The starting design is an antibody Fv modelled against bacterial thioredoxin, a small redox protein. Its heavy chain (VH) makes most of the contact, settling on a short helix and the loop that follows, while its light chain (VL) touches the edge of the site.

Target: MEKISLADLDQKLLSSTFVILDFSSPGCAPCQKIAQGLPALLAELHPAAITAYEVDITREALIASRFFVLGVPTLILFKEGLEIGRFNSLPKTDTIKRLLS

Starting design: VH: QVQLQESGPGLVKPSETLSLTCTVSGGSISGSVWSWIRQPPGKGLEWIGYINYLGRTKYNPSLKSRVTISVDTSKKQFSLKLSSVTAADTAVYYCARVDFLLRGPGLDIWGQGTMVTVSS VL: QSALTQPASVSGSPGQSITISCTGTSSDVGDYNYVSWYQQHPGKAPKFMIYDDSKRASGVSNRFSGSKSGNTASLTISGLQAEDEADYYCSSDTSTTPFAFGGGTKLTVL

Co-folded model of the target and the binder:
């Protein structure tokens, strides 16, 4: 999963109609579970155009602070650059489908 | 070492605005979230709100209509204004840092606290 | 009312172990809602003690340990000392506020 930096953030948030930011840190076992499960979730959401990026909060504190990410794991779903959902675990496919409509 | 210090008037008249400043020393205000907390005498801790370096805020819903938190990154300060105060707003007021490097929110650094009394 | 429920008081004798509980709903104190603990002596600011449910903050004695089972987080103090007499607060993000404290527990060392 592509990692992003603050310099790229605004461009990446508009890279698809829907964007997921996956906030993580090194050695976070729940974060690894989300990263492992996220590709299958995105495949189930086909044909929705969703792009996912990883944010390492130990390297990108300004991104975490911008979105009030106070811990990991955190997934944030954006539509056209605006936050529409936030989760502390990998959400079920139906939960995401309702937010995409 | 990052240190926080609250400052402002200790006595505020009813119906007026309580105004406090927290000064951050020994570090940068950017990259963290900064919080206000209060504690009425003999009672528990109550979270008021927090602010980030862009000036974006989140507030306790019970106080939201009366609270404004602001930040001045160049002065390394953030502030609290609480409008229309009553005796119920008498408390020790703390500022604190929210640590983003933890799993879950943690207030890892606290100021000493400042007592604010609301009285005629 | 706090979304996080703590006992109002607990007591123990020097050298004993005691446990302070912090109970919420599964959305407030579940597998993915991490709990922190704070110690507050009278007239002083709270001190950050435990984060991530079980990890000790820098400089905190290993007599303090945190755990979580189901919807209950616990702070355990072993080898109880007179200086441990204080108020203890848990905290978490909750469904109703981005950040909330429990009601606090007064620990008395007899």
């Amino acid at each position: 999963m592509e990692k992003i930096s603050l310099a790229d953030l605004d461009q990446k948030l508009l890279s698809s109609t829907f964007v997921i930011l996956d906030f993580s840190s090194p050695g976070c076992a729940p974060c690894q579970k989300i990263a492992q499960g996220l590709p299958a979730l995105l495949a189930e959401l086909h044909p929705a155009a969703i792009t996912a990026y990883e944010v390492d909060i130990t390297r990108e504190a300004l991104i975490a602070s911008r979105f009030f990410v106070l811990g990991v794991p955190t997934l944030i779903l954006f539509k056209e650059g605006l936050e529409i959902g936030r989760f502390n675990s990998l959400p079920k496919t139906d939960t995401i489908k309702r937010l995409l409509s | 070492q990052v240190q926080l210090q609250e400052s402002g008037p200790g006595l505020v008249k009813p119906s007026e605005t309580l105004s406090l400043t927290c000064t951050v020393s020994g570090g940068s205000i950017s990259g963290s979230v900064w919080s206000w907390i209060r504690q009425p005498p003999g009672k528990g801790l109550e979270w008021i709100g927090y602010i980030n370096y862009l000036g974006r805020t989140k507030y306790n819903p019970s106080l939201k209509s009366r609270v404004t938190i602001s930040v001045d990154t160049s002065k390394k300060q953030f502030s609290l204004k609480l409008s229309s105060v009553t005796a119920a707003d008498t408390a020790v007021y703390y500022c604190a840092r929210v640590d983003f490097l933890l799993r879950g929110p943690g207030l890892d650094i606290w100021g000493q606290g400042t007592m604010v009394t609301v009285s005629s | 009312q706090s979304a996080l429920t703590q006992p109002a008081s607990v007591s123990g004798s020097p050298g004993q172990s005691i446990t302070i509980s912090c109970t919420g709903t599964s959305s407030d104190v579940g597998d993915y809602n991490y709990v922190s603990w704070y110690q507050q002596h009278p007239g002083k600011a709270p001190k950050f003690m435990i984060y991530d449910d079980s990890k000790r903050a820098s400089g905190v004695s290993n007599r303090f340990s945190g755990s979580k089972s189901g919807n209950t987080a616990s702070l355990t103090i072993s080898g109880l000392q007179a200086e441990d007499e204080a108020d203890y607060y848990c905290s978490s993000d909750t469904s109703t506020t981005p950040f909330a404290f429990g009601g606090g527990t007064k620990l008395t060392v007899l």

Numbering runs sequentially along each chain, not by an antibody scheme. Binder residues carry VH or VL, and all others are the target's. CDR-H2 lies along L62, S65, R66 and F68, CDR-H3 reaches from T58 to L70 and V72, and CDR-L1 meets N88 and S89. Every structure and outcome here comes from computation, with nothing measured in an assay.

Problem: VL D93, in CDR-L3, has no stable contact with the target. Is VL D93Q tolerated without loss of predicted affinity?

Solution: Yes, and predicted affinity even improves, so this becomes the running best. The glutamine finds no stable contact either. Shedding a negative charge near the interface may help, but the contacts do not explain the gain.

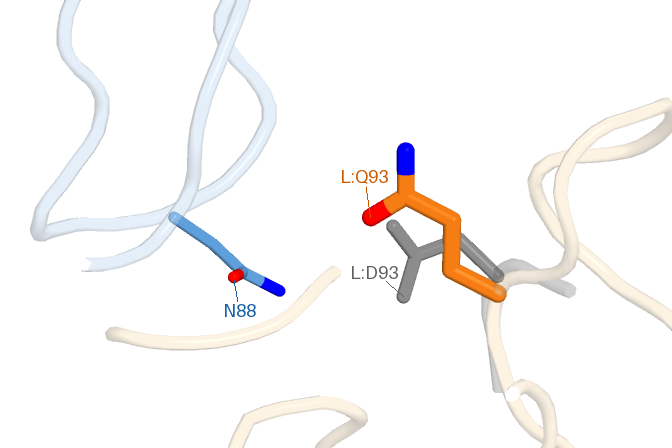
VL D93Q beside N88, with the old side chain in gray, the new one in orange and target residues in blue. These views use one predicted model apiece and draw its polar contacts as dashes; the description keeps to bonds found in a majority of the models.

Problem: VL P98 only grazes L70. Is the target predicted to be bound less tightly after VL P98K?

Solution: No, about equally tightly, and the running best stands. The lysine makes no lasting contact, and VH R103 loses a contact with P30. This proline seems to contribute little.

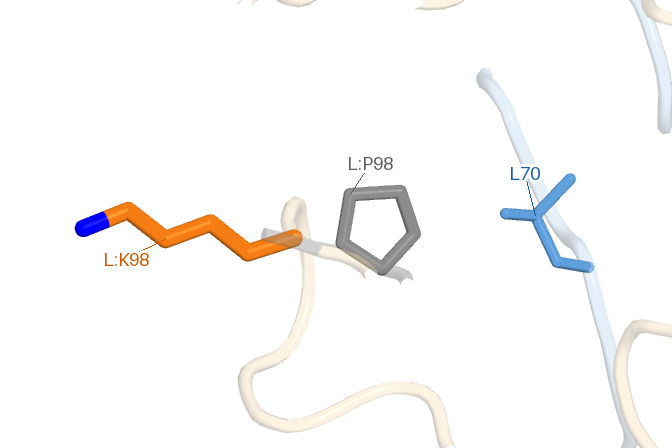
VL P98K near L70.

Problem: In CDR-H3, VH F100 rests against A64, S65 and L70, and VH P105 against L70. Would a variant with VH F100I and VH P105A be expected to outcompete the running best?

Solution: Yes, plausibly it would, and both swaps carry forward. The isoleucine keeps A64 and S65 but releases L70. The alanine still touches L70 and adds a backbone-to-backbone hydrogen bond with it. VL Y34 gains a hydrogen bond to the V72 backbone, while VL Y32 loses one to N88. Replacing proline frees a backbone NH and may let the loop settle closer, though neither swap can take the credit alone.

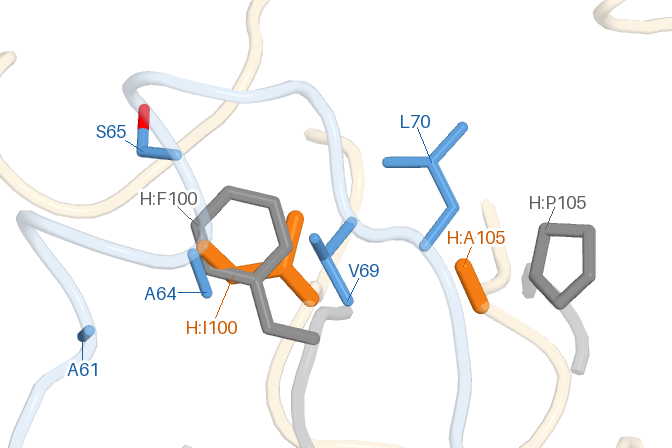
VH F100I and VH P105A with A61, A64, S65, V69 and L70.

Problem: VH S30 brushes L62, and VH L54 leans on R66. Do VH S30I and VH L54W together give a predicted gain of affinity?

Solution: No, they reduce predicted affinity sharply. Both new side chains reach L62, and the tryptophan keeps R66. However, VH Y53 loses its packing and hydrogen bond at L62, and VH S32 loses its backbone hydrogen bond to S65. The added bulk probably displaces better-placed neighbours.

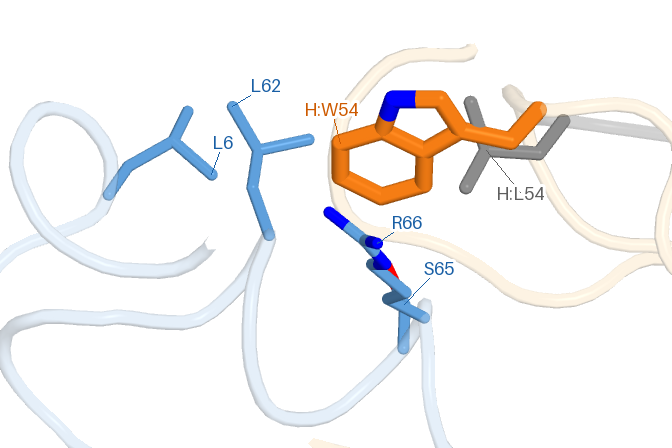
VH L54W with L6, L62, S65 and R66.

Problem: VH G31 lies lightly against A61, L62 and S65. Is VH G31Y expected to be affinity-enhancing or affinity-reducing?

Solution: It is expected to be reducing. The tyrosine packs against A61 and L62, so the new contacts do not account for the loss. Glycine may allow a loop shape or a close approach that a large side chain hinders.

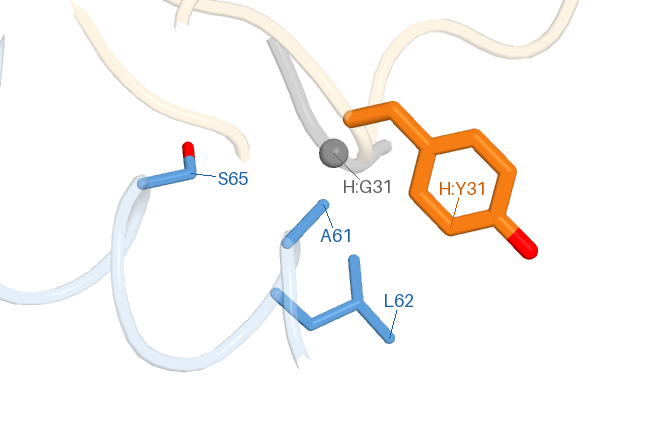
VH G31Y with A61, L62 and S65.

Problem: VH Y50 covers F68 and L70, and VH L54 touches R66. What happens to predicted affinity when VH Y50N and VH L54F are introduced?

Solution: It falls steeply. The asparagine keeps F68 but misses L70. The phenylalanine adds L62, and VH I100 picks up A61, but VH Y53 loses its hydrogen bond to L62 and its packing on S65. Poorer cover of the hydrophobic patch and crowding at the helix could both contribute.

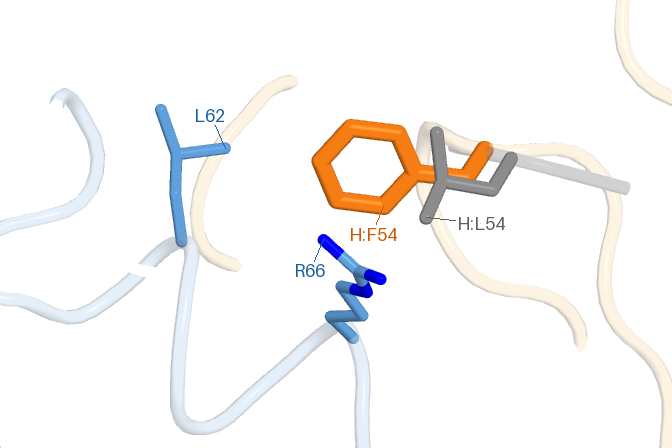
VH L54F with L62 and R66.

Problem: VH Y50 sits on F68 and L70, while VH Y53 packs against L62 and S65 and hydrogen-bonds to the L62 backbone. Are VH Y50R and VH Y53D tolerated without loss of predicted affinity?

Solution: No, much of the predicted affinity is lost. The variant cannot be placed reliably on the target, so there are no new contacts to read. Putting charges where two rings covered largely nonpolar surface is a likely cause.

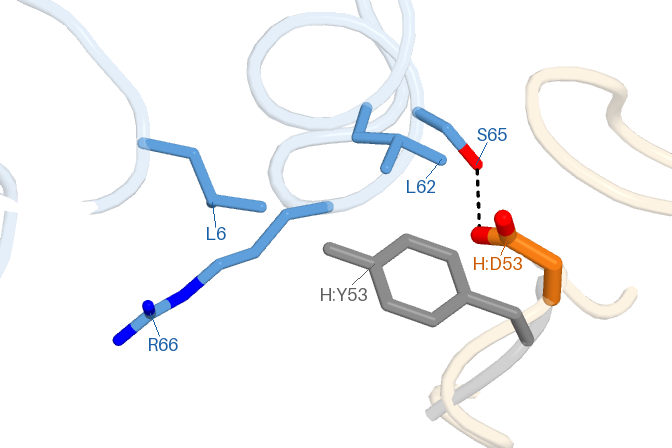
VH Y53D with L6, L62, S65 and R66.

Problem: VH Y53 holds L62 and S65, and VH R103 lies against V72. Is the target predicted to be bound less tightly after VH Y53L and VH R103F?

Solution: Yes, less tightly. The leucine only skims S65. The phenylalanine reaches S25, G27, C28 and V72 and forms a backbone hydrogen bond with V72, while VL Y34 loses its own bond there. VL Y32 gains P30 and P73. These extra contacts apparently cannot make up for what is lost.

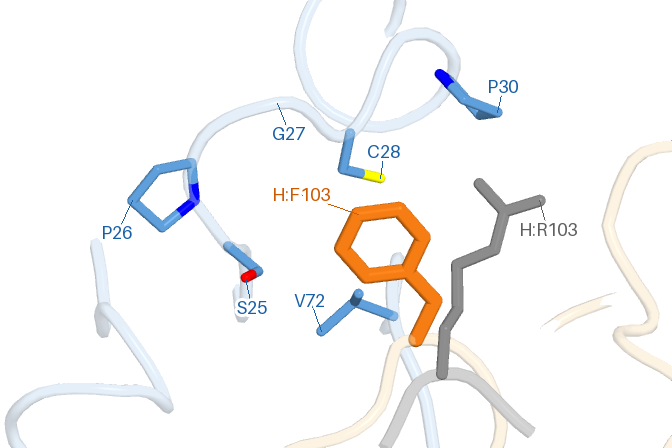
VH R103F with S25, P26, G27, C28, P30 and V72.

Problem: VH L54 rests on R66, and VL T94 has no regular target contact. Would a variant with VH L54S and VL T94A be expected to outcompete the running best?

Solution: No, plausibly it would lose by a wide margin. Neither new residue holds onto the target, although VH V33 and VH V98 gain contact with L70. Serine is probably too short to cover the nonpolar stem of R66, but the light-chain swap may share the blame.

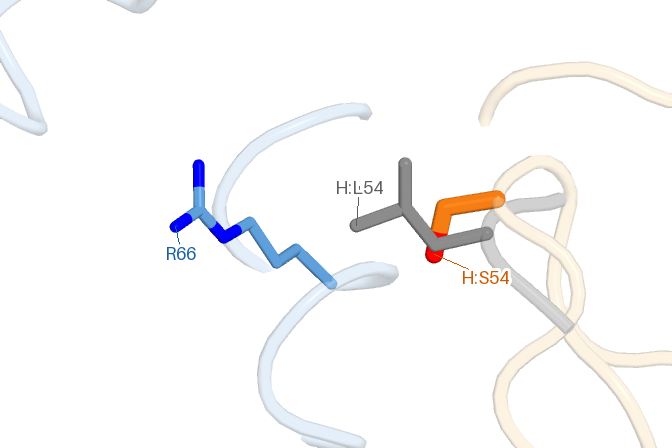
VH L54S near R66.

Problem: VH R103 packs against V72, and VL Y34 hydrogen-bonds to the backbone of that same residue. Do VH R103S and VL Y34F together give a predicted gain of affinity?

Solution: Yes, predicted affinity improves, and both swaps join the running best. The serine now supplies the hydrogen bond to V72, the phenylalanine packs against G71, V72 and N88, and VH V33 gains L70. The two seem to trade jobs, with a small polar residue satisfying the backbone and a ring covering the surface. Their separate shares are unknown.

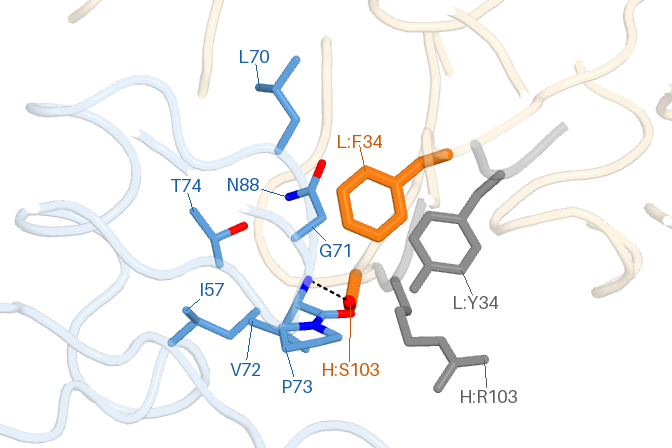
VL Y34F and VH R103S with L70, G71, V72, P73 and N88.

Problem: VL F34 now spans G71, V72 and N88. Is VL F34I expected to be affinity-enhancing or affinity-reducing?

Solution: It is expected to be reducing. The isoleucine keeps none of those contacts. Being hydrophobic is apparently not enough here, and the position seems to need the reach of a ring.

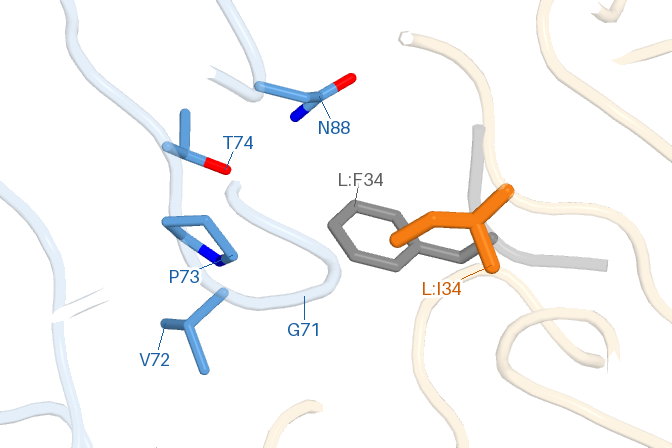
VL F34I with G71, V72 and N88.

Problem: VL F34 covers G71, V72 and N88, and in the running best VL Q93 lightly touches L70 and N88. What happens to predicted affinity when VL F34Y and VL Q93D restore the starting residues?

Solution: It falls a long way. The tyrosine only grazes P30 and V72, the aspartate has no stable contact, and VL Y32 gains S89. Since VL D93Q helped on its own, the returning charge is a reasonable suspect, though this pair does not isolate it.

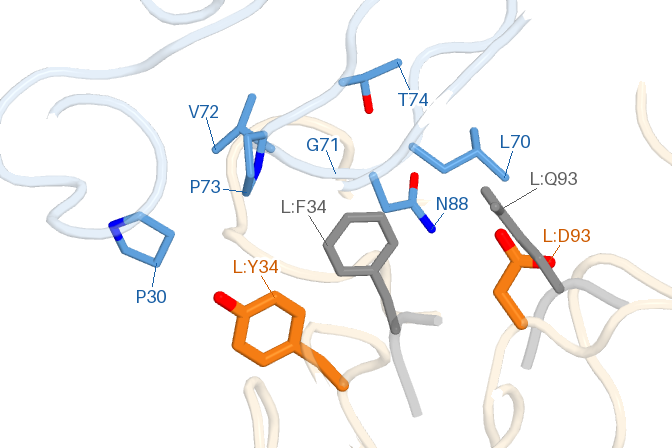
VL F34Y and VL Q93D with P30, L70, V72 and N88.

Problem: VH Y53 gives the helix both packing, at L62 and S65, and a hydrogen bond. Is VH Y53M tolerated without loss of predicted affinity?

Solution: No, the predicted loss is large. The methionine just brushes S65, and a new contact between VH L101 and I57 does not compensate. A flexible side chain with neither ring nor hydroxyl seems unable to do either of the tyrosine's jobs.

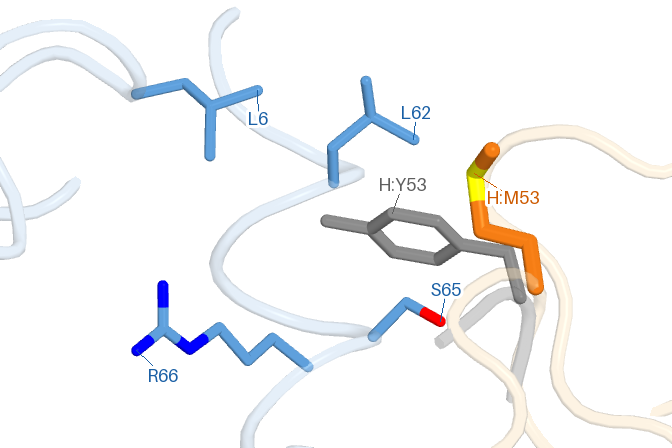
VH Y53M with L6, L62, S65 and R66.

Problem: VL F34 lies against G71, V72 and N88, and VL F99 is in glancing contact with L70. Is the target predicted to be bound less tightly after VL F34Y and VL F99L?

Solution: No, about equally tightly, so the running best is unchanged. The tyrosine packs against V72 and hydrogen-bonds to its backbone, the leucine makes no lasting contact, and VH I100 loses S65. Either ring seems workable at VL 34, which points further toward VL Q93D as the cause of the earlier drop.

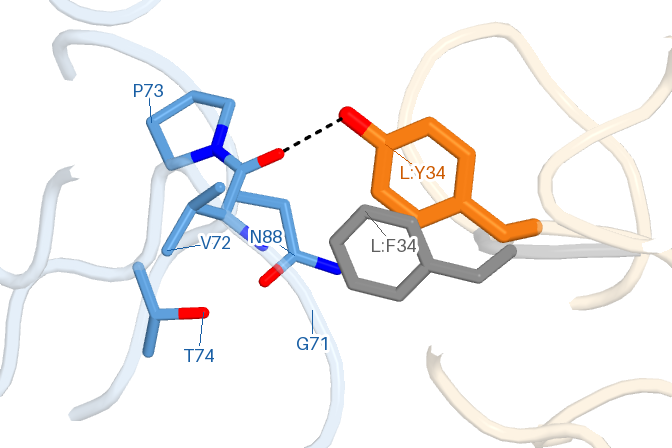
VL F34Y with G71, V72 and N88.

Problem: VH I100 touches A64 and S65, and VH G104 shares a backbone-to-backbone hydrogen bond with L70. Would a variant with VH I100L and VH G104M be expected to outcompete the running best?

Solution: No, plausibly it would lose. The leucine keeps both contacts and adds L70, but the methionine loses the hydrogen bond and only skims L70 and G71. VL F34 also lets go of G71 and V72. A side chain in place of glycine may push the two backbones apart, although the swaps are not tested separately.

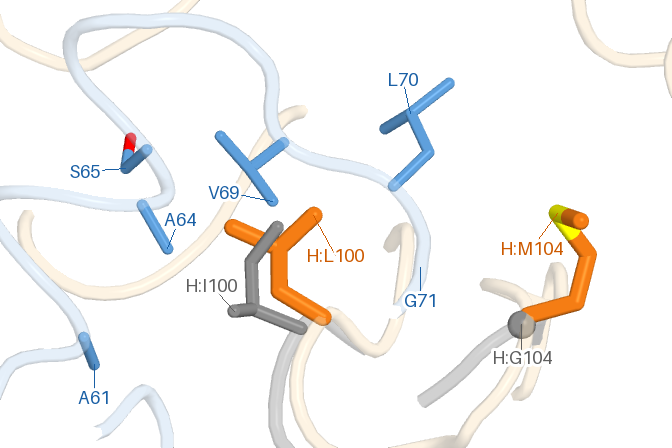
VH I100L and VH G104M with A64, S65, L70 and G71.

Problem: VH Y53 packs against L62 and S65, with its hydrogen bond to the L62 backbone. Is VH Y53L, on its own, predicted to be a gain-of-affinity swap?

Solution: No, it greatly reduces predicted affinity. The leucine scarcely reaches S65, and neighbouring VH N52 loses its hydrogen bond to the R66 backbone. As with methionine, a plain hydrophobic side chain falls short, and the tyrosine may also steady the rest of CDR-H2.

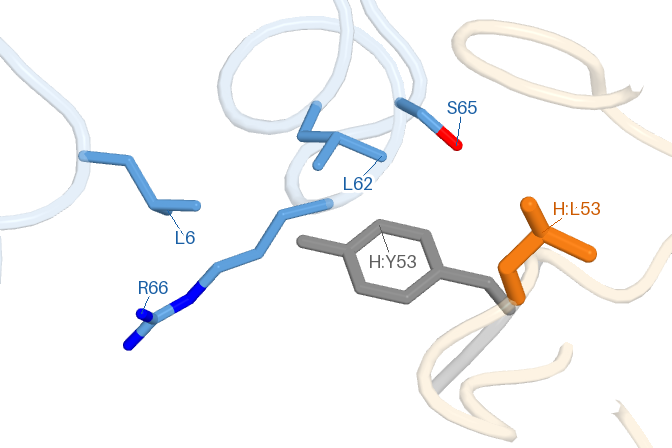
VH Y53L with L6, L62, S65 and R66.

Problem: VH S30 grazes L62, and VL Q93 grazes L70 and N88. Are VH S30R and VL Q93N together expected to be affinity-enhancing or affinity-reducing?

Solution: They are expected to be neither, and are not kept. The arginine stays in light contact with L62, and the asparagine with L70. VL F34 loses its packing, perhaps offset by new contacts from VH V33 to S65, VH L101 to A61 and VL Y32 to S89. Either neutral amide seems acceptable at VL 93.

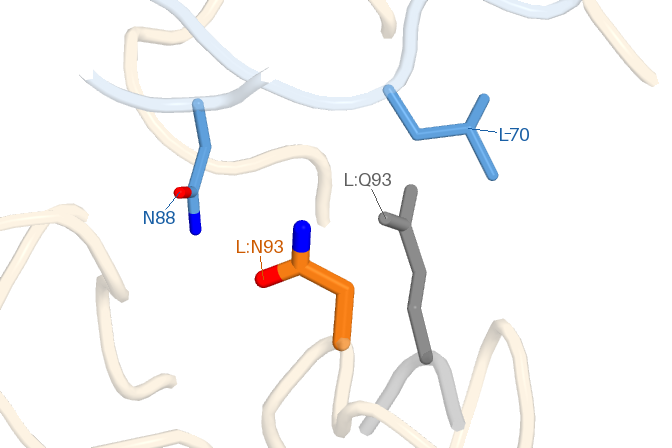
VL Q93N near L70 and N88.

Problem: VH G31 skirts A61, L62 and S65. VH N52 hydrogen-bonds to the backbone of S65 and R66 and packs against S65 and F68. What happens to predicted affinity when VH G31W and VH N52R are introduced?

Solution: It falls sharply, and no reliable bound arrangement emerges. Two large side chains probably cannot fit so near the helix, and the arginine would replace a compact hydrogen-bonding group with a positive charge close to R66.

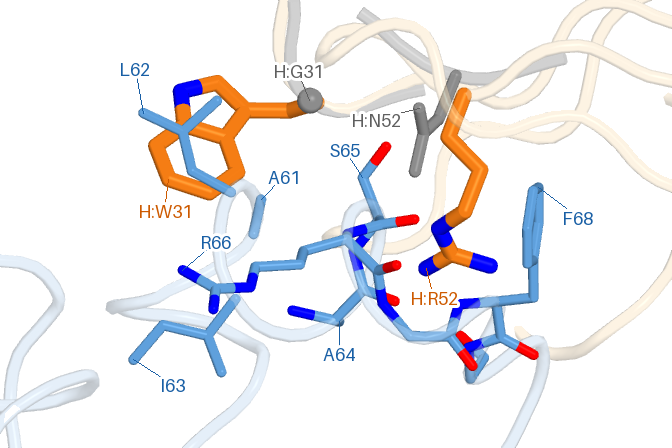
VH N52R and VH G31W, laid onto the earlier design's pose, with A61, L62, S65, R66 and F68.

The best design overall carries VH F100I, VH R103S, VH P105A, VL Y34F and VL D93Q. It is predicted to bind far better than the start, with moderate confidence in the modelled interface.

Final design: VH: QVQLQESGPGLVKPSETLSLTCTVSGGSISGSVWSWIRQPPGKGLEWIGYINYLGRTKYNPSLKSRVTISVDTSKKQFSLKLSSVTAADTAVYYCARVDILLSGAGLDIWGQGTMVTVSS VL: QSALTQPASVSGSPGQSITISCTGTSSDVGDYNFVSWYQQHPGKAPKFMIYDDSKRASGVSNRFSGSKSGNTASLTISGLQAEDEADYYCSSQTSTTPFAFGGGTKLTVL

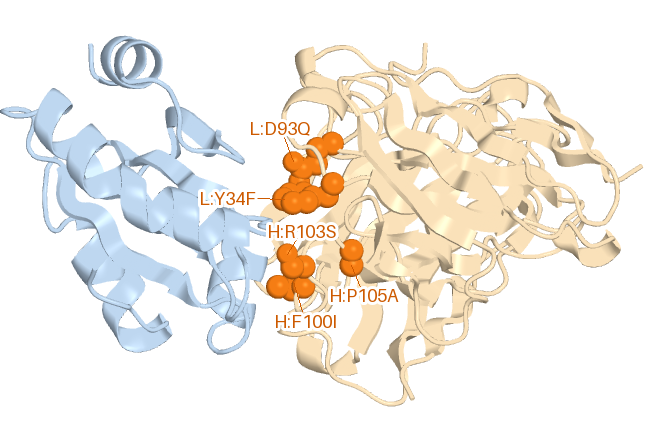
The whole final complex, with the target in pale blue, the binder in pale orange and side chains that differ from the start as orange spheres.

The predictions favor a binder that pairs hydrogen bonds to the target's backbone with well-fitted packing. At the helix, the clearest need is tyrosine at VH 53, against L62 and S65. Around it, they favor glycine at VH 31, asparagine at VH 52 for the backbone of S65 and R66, leucine at VH 54 on R66, and tyrosine at VH 50 over F68 and L70. The evidence for those last three comes only from paired swaps.

Along the loop from L70 to V72, the favored CDR-H3 has isoleucine at VH 100 against the end of the helix, followed by small residues at VH 103 to 105 that let it bond to the target's backbone. The light chain does best with an aromatic ring at VL 34 and a neutral amide at VL 93.

The predictions argue against extra bulk beside L62, charges in place of the CDR-H2 tyrosines, aspartate at VL 93, and any new contact that costs a well-placed hydrogen bond.